The target is a cupin domain-containing protein from Paracoccaceae bacterium FR2A1.

Target sequence: MDDPVGHLVRAGAGRTVHLGNIILSFKDVAAAPLGACSICVSESQPGSGAAPHRHWSYGEWHIILEGKYKCRLGNEIHDVVAGDMVYAPPGSVHGFRNVGEGTGRQLLISWPPNHFEAFMTEIAGGATDTGRPGSRSATDFRRIAASYGVEFVDTDI

Starting minibinder sequence: PEVDKNSTRAEVFARGKELIAEQYPPDDYRHIEGRTDDGRASVTVLTLDGDPVLRLIADKDFPQMQRLILLSPDGKPQSAMYVDVDTLAAVLAN

Backbone model:
Amino acid sequence: MDDPVGHLVRAGAGRTVHLGNIILSFKDVAAAPLGACSICVSESQPGSGAAPHRHWSYGEWHIILEGKYKCRLGNEIHDVVAGDMVYAPPGSVHGFRNVGEGTGRQLLISWPPNHFEAFMTEIAGGATDTGRPGSRSATDFRRIAASYGVEFVDTDI
Amino acid sequence: PEVDKNSTRAEVFARGKELIAEQYPPDDYRHIEGRTDDGRASVTVLTLDGDPVLRLIADKDFPQMQRLILLSPDGKPQSAMYVDVDTLAAVLAN
Repeated sequence: MDDPVGHLVRAGAGRTVHLGNIILSFKDVAAAPLGACSICVSESQPGSGAAPHRHWSYGEWHIILEGKYKCRLGNEIHDVVAGDMVYAPPGSVHGFRNVGEGTGRQLLISWPPNHFEAFMTEIAGGATDTGRPGSRSATDFRRIAASYGVEFVDTDI
Repeated sequence: PEVDKNSTRAEVFARGKELIAEQYPPDDYRHIEGRTDDGRASVTVLTLDGDPVLRLIADKDFPQMQRLILLSPDGKPQSAMYVDVDTLAAVLAN
């Protein structure tokens, strides 16, 4: 058995996933050798975000790094800014929208691993018939979300 | 018509409707235009048999953004997202 060794992930490093006006940079592939959690920095443009939804198989921790968001937690809407931390346990309705004028940034930690990252990667990945990366058809979005147990709700932020 | 960062909310929504009609032609789908309770323009697409497919809603605070809701036949949301025109076009293409 090799001695455990920590490692450094530089700012801006990580595996990047592009979802329209959102960029996700996964840090856990380098930082979590035992796969303890998924660690991601999200960057979102004004007006973009995660529409209210729930998923039963994993929870999410959101730490606001920069910008201004509205956060849906159940039936409540909160204004959150840098330094605020939001917990969304498995099964809870949650959503986040950048309501500032610049790029918003969050640190996103999800537990257990292998759920959030796999879902985001599949939504962003896949070749089209033209070979273009980074987006999926509406039919693919519907199918993929269902396969990961993600349920959207009718209400908005 | 093409839109840009200076386009109005109405122009962005009109472009969204054009993109939807390209993928869900009115010969094969019903398109019902309306407004939300708080006055946002909307369009709902249904199959000719009346099964909901999707809804697009203009945004109140961000003129360049729209809300796209993918609907199950019983009218429940299966996916929801905030999209600009380019993202909407990508999502609608197969």

Structures and outcomes alike are computed rather than measured, with each effect inferred by comparing the predicted interfaces of two designs.

The first mutant combines R67D and Y82M, and its predicted grip on the target loosens. In the starting design, the binder's strand residues Arg67 and Tyr82 both engage target Asp156, by a salt bridge and a hydrogen bond respectively. Asp67 instead hydrogen-bonds to target Thr155, while Met82 still lies against target Gly49, Ala51 and Arg97 but has no hydroxyl to offer. Binder Arg40 also loses its salt bridge to Asp156. The lost polar contacts may explain the decline, though neither replacement is tested alone. The starting design remains the running best.

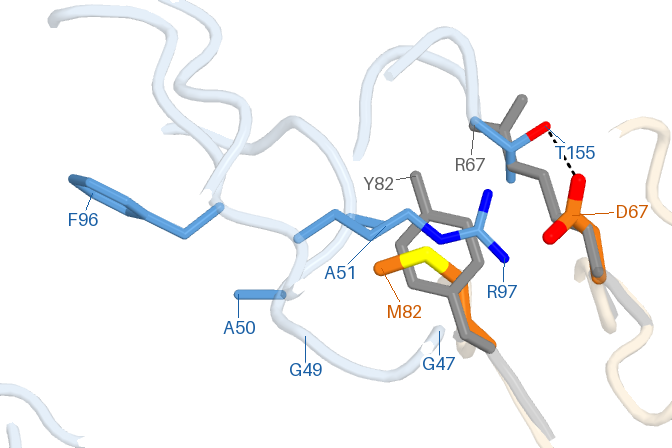
R67D and Y82M near target Ala51, Arg97 and Thr155, with old side chains in gray, new ones in orange and target residues in blue. These views use one predicted model apiece and draw its polar contacts as dashes; the text goes by what most predictions agree on, which may be fewer bonds.

For D74N with S79R, the predicted effect on binding is unfavorable. Binder loop position 74 has no steady target contact with either side chain. On a binder strand, Ser79 rests against target Phe152, whereas Arg79 lies against Phe141, and the binder's Met81 and Val91 lose their contacts with target Phe141 and Ala138 respectively. A long, charged side chain may disrupt this largely nonpolar patch.

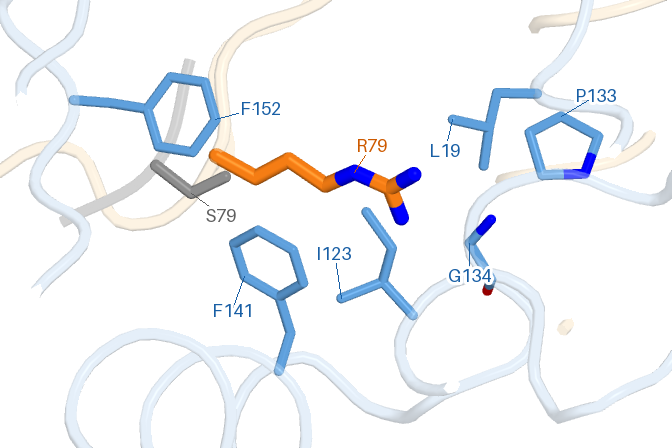
S79R with target Leu19, Phe141 and Phe152.

If Q78E and D86E are introduced into the binder, binding is expected to improve. In a binder loop, Gln78 hydrogen-bonds to target Arg142, and Glu78 turns that contact into a salt bridge. Helix position 86 makes no steady target contact before or after, while binder Phe62 gains one with target Arg97. The new charge pair is a plausible cause, although the two replacements are not separated. Both are carried forward as the running best.

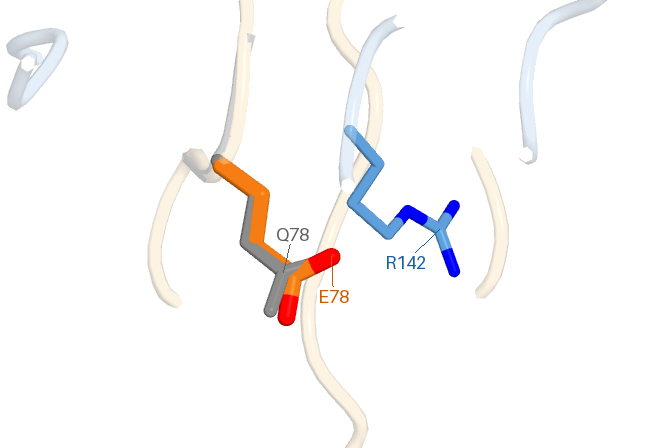
Q78E beside target Arg142.

On the next prediction, R67N with P77D would make binding stronger. Binder Asn67 gives up the arginine's salt bridge to target Asp156 and hydrogen-bonds to Thr155, whose backbone also gains a hydrogen bond from binder Tyr82. In the binder loop, Pro77 lies along target Phe152, Val153 and Asp154, whereas Asp77 sits against Arg142, where a negative charge should be welcome. Binder Arg40 again loses its link to Asp156, so these salt bridges appear dispensable, and their loss alone is unlikely to explain the first mutant. This design becomes the running best, with Asn67 and Asp77 added to Glu78 and Glu86.

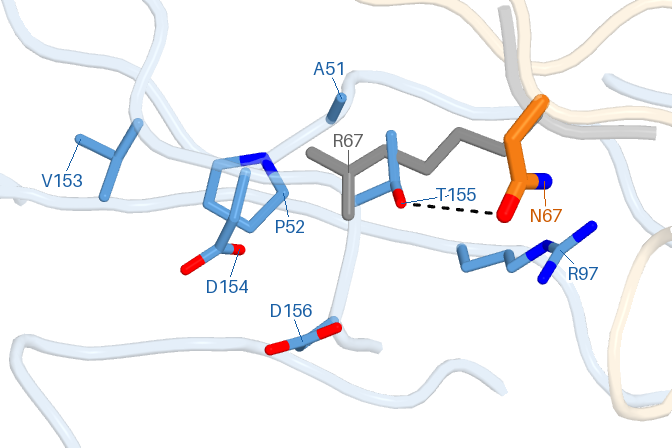
R67N with target Thr155, Asp156 and neighboring residues.

Binding is next evaluated for N67Y with S79G, which hurts it severely in the prediction. The binder can no longer be placed reliably on the target, so there are no new contacts to examine. The replacements remove the asparagine that bonds to target Thr155 and the serine that touches Phe152. Tyrosine may be too bulky for the first site, and glycine may destabilize the binder strand at the second.

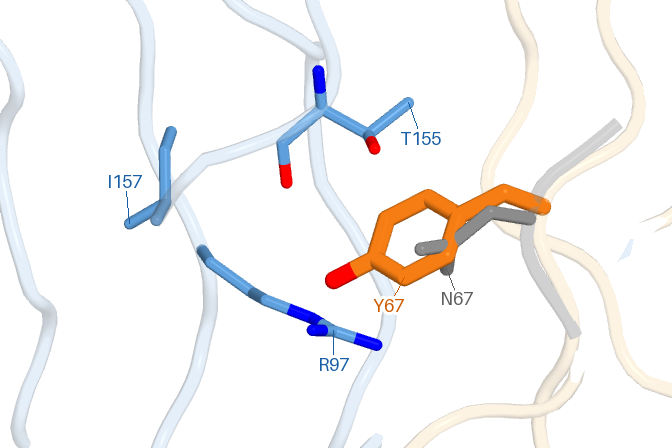
N67Y laid onto the earlier design's pose, near target Arg97, Thr155 and Ile157.

The modelled grip of the F62R and N67T mutant loosens greatly, and the binder shifts on the target. Its loop residue Phe62 covers target Pro46, Gly47, Arg97 and Val99, whereas Arg62 trades that packing for hydrogen bonds to the backbone of Val99 and Gly100. Binder Thr67 only grazes target Thr155, and binder Leu70 and Ala80 lose contact with target Phe141 and Phe152 respectively. The new hydrogen bonds apparently cannot offset these combined losses.

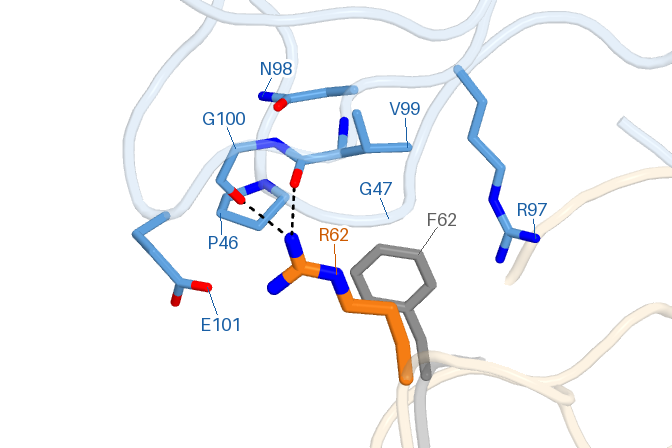
F62R with target Pro46, Gly47, Arg97, Val99 and Gly100.

The computed effect of D37E with N67Y is strongly unfavorable, and no dependable binding arrangement emerges. Binder Asp37 is a loop residue without steady target contact, and glutamate preserves its charge. Since both mutants containing Tyr67 fare alike, suspicion falls on replacing the compact amide beside target Thr155 with a large ring.

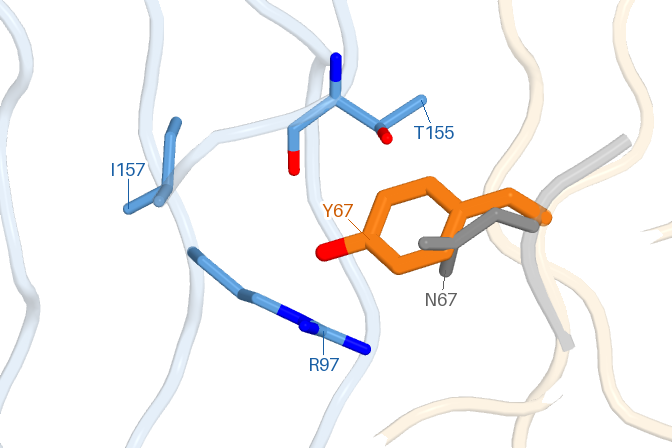
N67Y superposed on the earlier design's pose, with target Arg97, Thr155 and Ile157.

If D59W and T87L are introduced, binding is predicted to weaken sharply, leaving the binder's position uncertain. In the running best, loop residue Asp59 forms a salt bridge with target Arg97, and helix residue Thr87 rests on target Gly20. Tryptophan cannot supply the charge, and leucine may crowd the glycine's backbone. Either could be responsible.

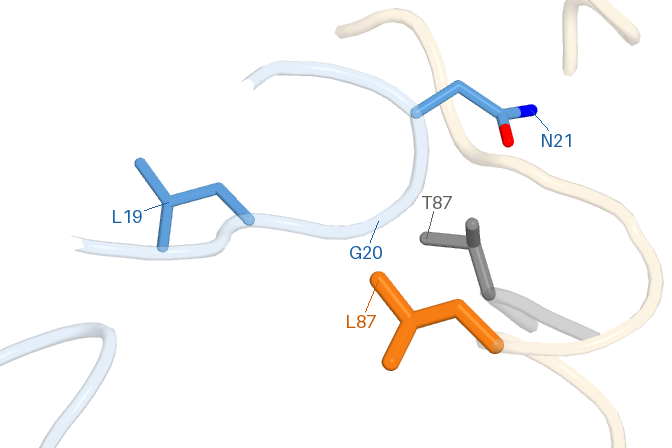
T87L laid onto the earlier design's pose, beside target Leu19, Gly20 and Asn21.

According to the prediction, S72D with Y82E would make binding much weaker, with no well-defined complex. Binder loop residue Ser72 touches target Arg142, while Tyr82 spans target Gly49, Ala51, Arg97 and Thr155 and bonds to the backbone of the last. Although each new acid replaces a residue near a target arginine, glutamate cannot reproduce the ring's broad contact. Together with the Y82M mutant, this suggests that position 82 suits tyrosine, though both results include a second replacement.

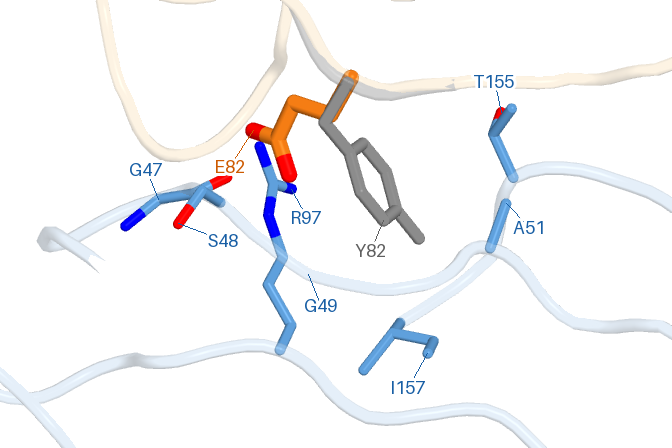
Y82E placed on the earlier design's pose, among target Gly49, Ala51, Arg97 and Thr155.

Evaluation of E78K with A80S indicates that the pair hurts predicted binding. In the running best, Glu78 now only brushes target Arg142 and Phe152, and strand residue Ala80 sits against Phe152. Both Lys78 and Ser80 contact target Thr155 instead, the serine bonding to its backbone. Binder Tyr82 loses its hold on Thr155, and the hydrogen bond from binder Asn67 moves to that residue's backbone. The serine may compete with the tyrosine, and the lysine may be unwelcome near Arg142. Binder Arg40 regains its salt bridge to target Asp156, but this does not rescue the mutant.

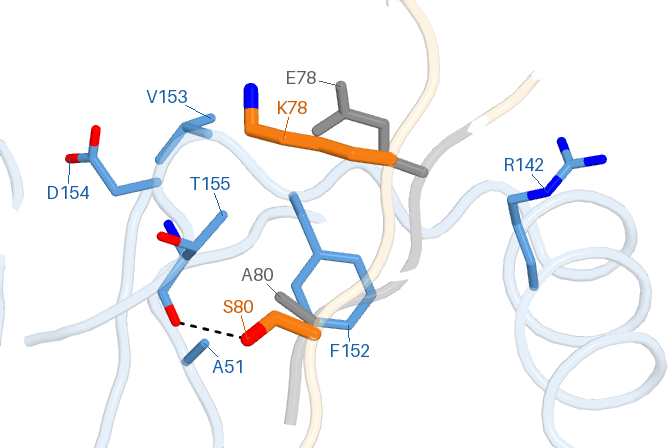
E78K and A80S with target Arg142, Phe152 and Thr155.

With D59E and D84M, the predicted grip loosens drastically, and the binder finds no reliable placement. Both original aspartates lie in binder loops, Asp59 pairing with target Arg97 and Asp84 hydrogen-bonding to target Asn21. Glutamate keeps the charge but lengthens the reach, while methionine removes the carboxylate altogether. Either change could upset a closely fitted polar contact.

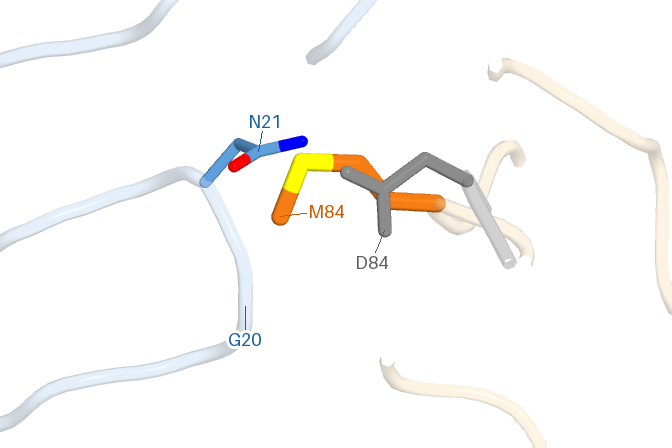
D84M laid onto the earlier design's pose, near target Gly20 and Asn21.

For L71E with D84L, the expected effect on binding is highly unfavorable, and the docking is again uncertain. Binder strand residue Leu71 bonds to target Arg142 through its backbone, which glutamate could also do, so any harm there may come from disturbing the binder's own packing. Leu84 resembles aspartate in shape but has no side-chain oxygen to bond with target Asn21.

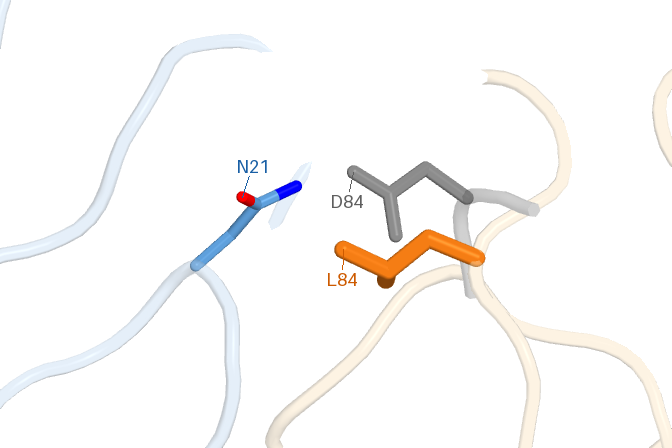
D84L beside target Asn21.

If L71W and D84Y are introduced, modelled binding weakens greatly, with no trustworthy arrangement of the two chains. Tryptophan may be too large for the binder strand that meets target Arg142, and tyrosine's hydroxyl probably reaches too far to take over the bond to target Asn21. Every mutant replacing Asp84 fares badly, consistent with a need for a short polar side chain, although each carries another replacement.

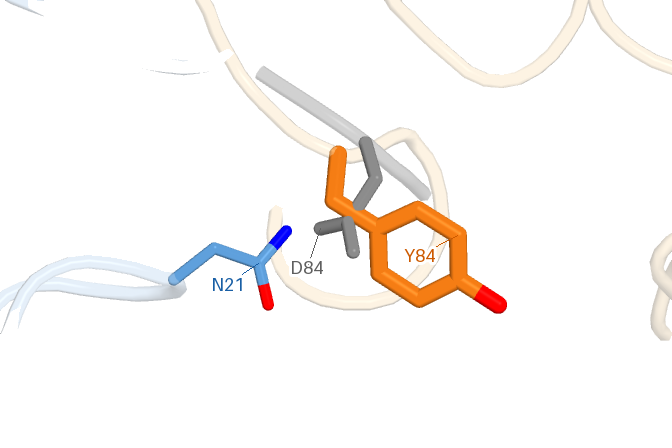
D84Y superposed on the earlier design's pose, next to target Asn21.

On this prediction, M65F with L92M would make binding essentially no different. Binder loop residue Met65 touches target Gly47, and Phe65 extends that contact to Pro46 and Ser48, but binder Phe62 loses Pro46. In the binder helix, Leu92 has no steady target contact and Met92 only skims target Ala138. The two rings may simply share out the same surface, and the running best is unchanged.

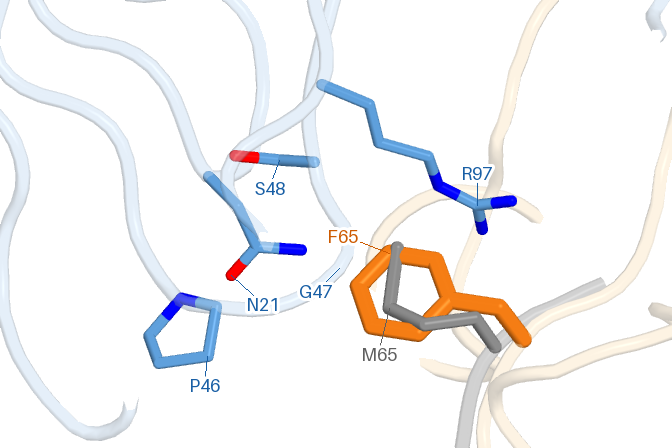
M65F with target Pro46, Gly47 and Ser48.

Binding is then evaluated for Y24F with L70R, which is predicted to hurt it badly and leaves the binder without a dependable position. Binder loop residue Tyr24 makes only marginal contact with target Ala138, whereas strand residue Leu70 nestles against Ala138 and Phe141 on a target helix. Arginine would bring positive charge into that nonpolar contact, close to target Arg142, making it the likelier cause.

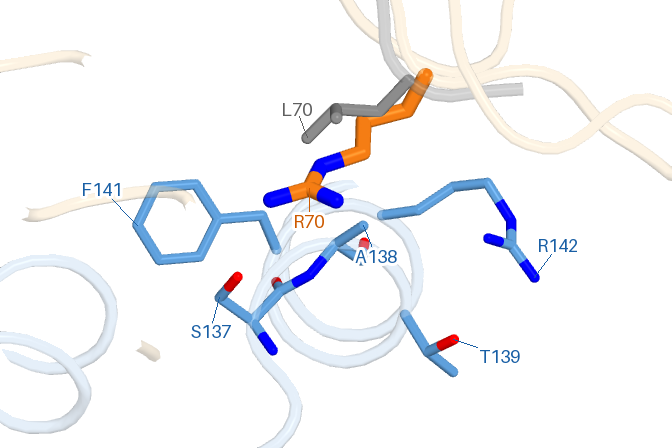
L70R laid onto the earlier design's pose, by target Ala138, Phe141 and Arg142.

The best design overall carries R67N, P77D, Q78E and D86E. It has a confidently modelled interface and is predicted to bind far better than the starting design.

Final sequence: PEVDKNSTRAEVFARGKELIAEQYPPDDYRHIEGRTDDGRASVTVLTLDGDPVLRLIADKDFPQMQNLILLSPDGKDESAMYVDVETLAAVLAN

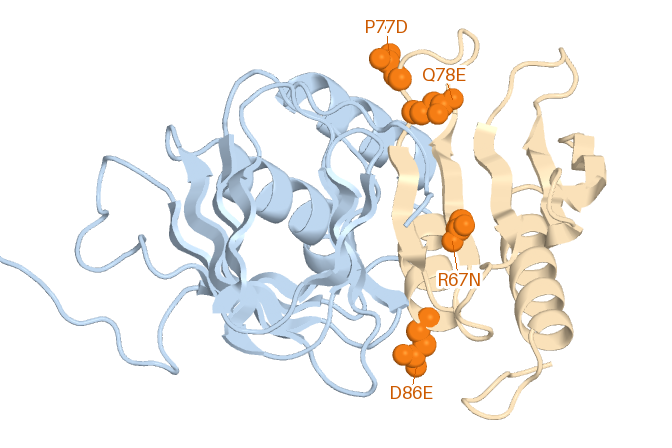
The final complex, with the target in pale blue, the binder in pale orange and side chains that differ from the start as orange spheres.

Because all replacements come in pairs, preferences at single positions are inferences. Around target Thr155, the predictions favor a compact amide at binder position 67 together with tyrosine at 82, while salt bridges to target Asp156 appear unnecessary. They favor acidic residues at binder positions 77 and 78 near target Arg142, and retaining Asp59 and Asp84 opposite target Arg97 and Asn21. Nonpolar contact comes from binder Phe62 over target Pro46 and Val99, from binder Leu70, Met81 and Val91 against target Phe141, and from the small binder residues Ser79 and Ala80 against target Phe152. Binder position 65 appears to accept methionine or phenylalanine. The predictions argue against positive charge at binder positions 62, 70, 78 and 79, tyrosine at 67, and replacing Leu71, Tyr82 or Asp84 with the side chains tried here.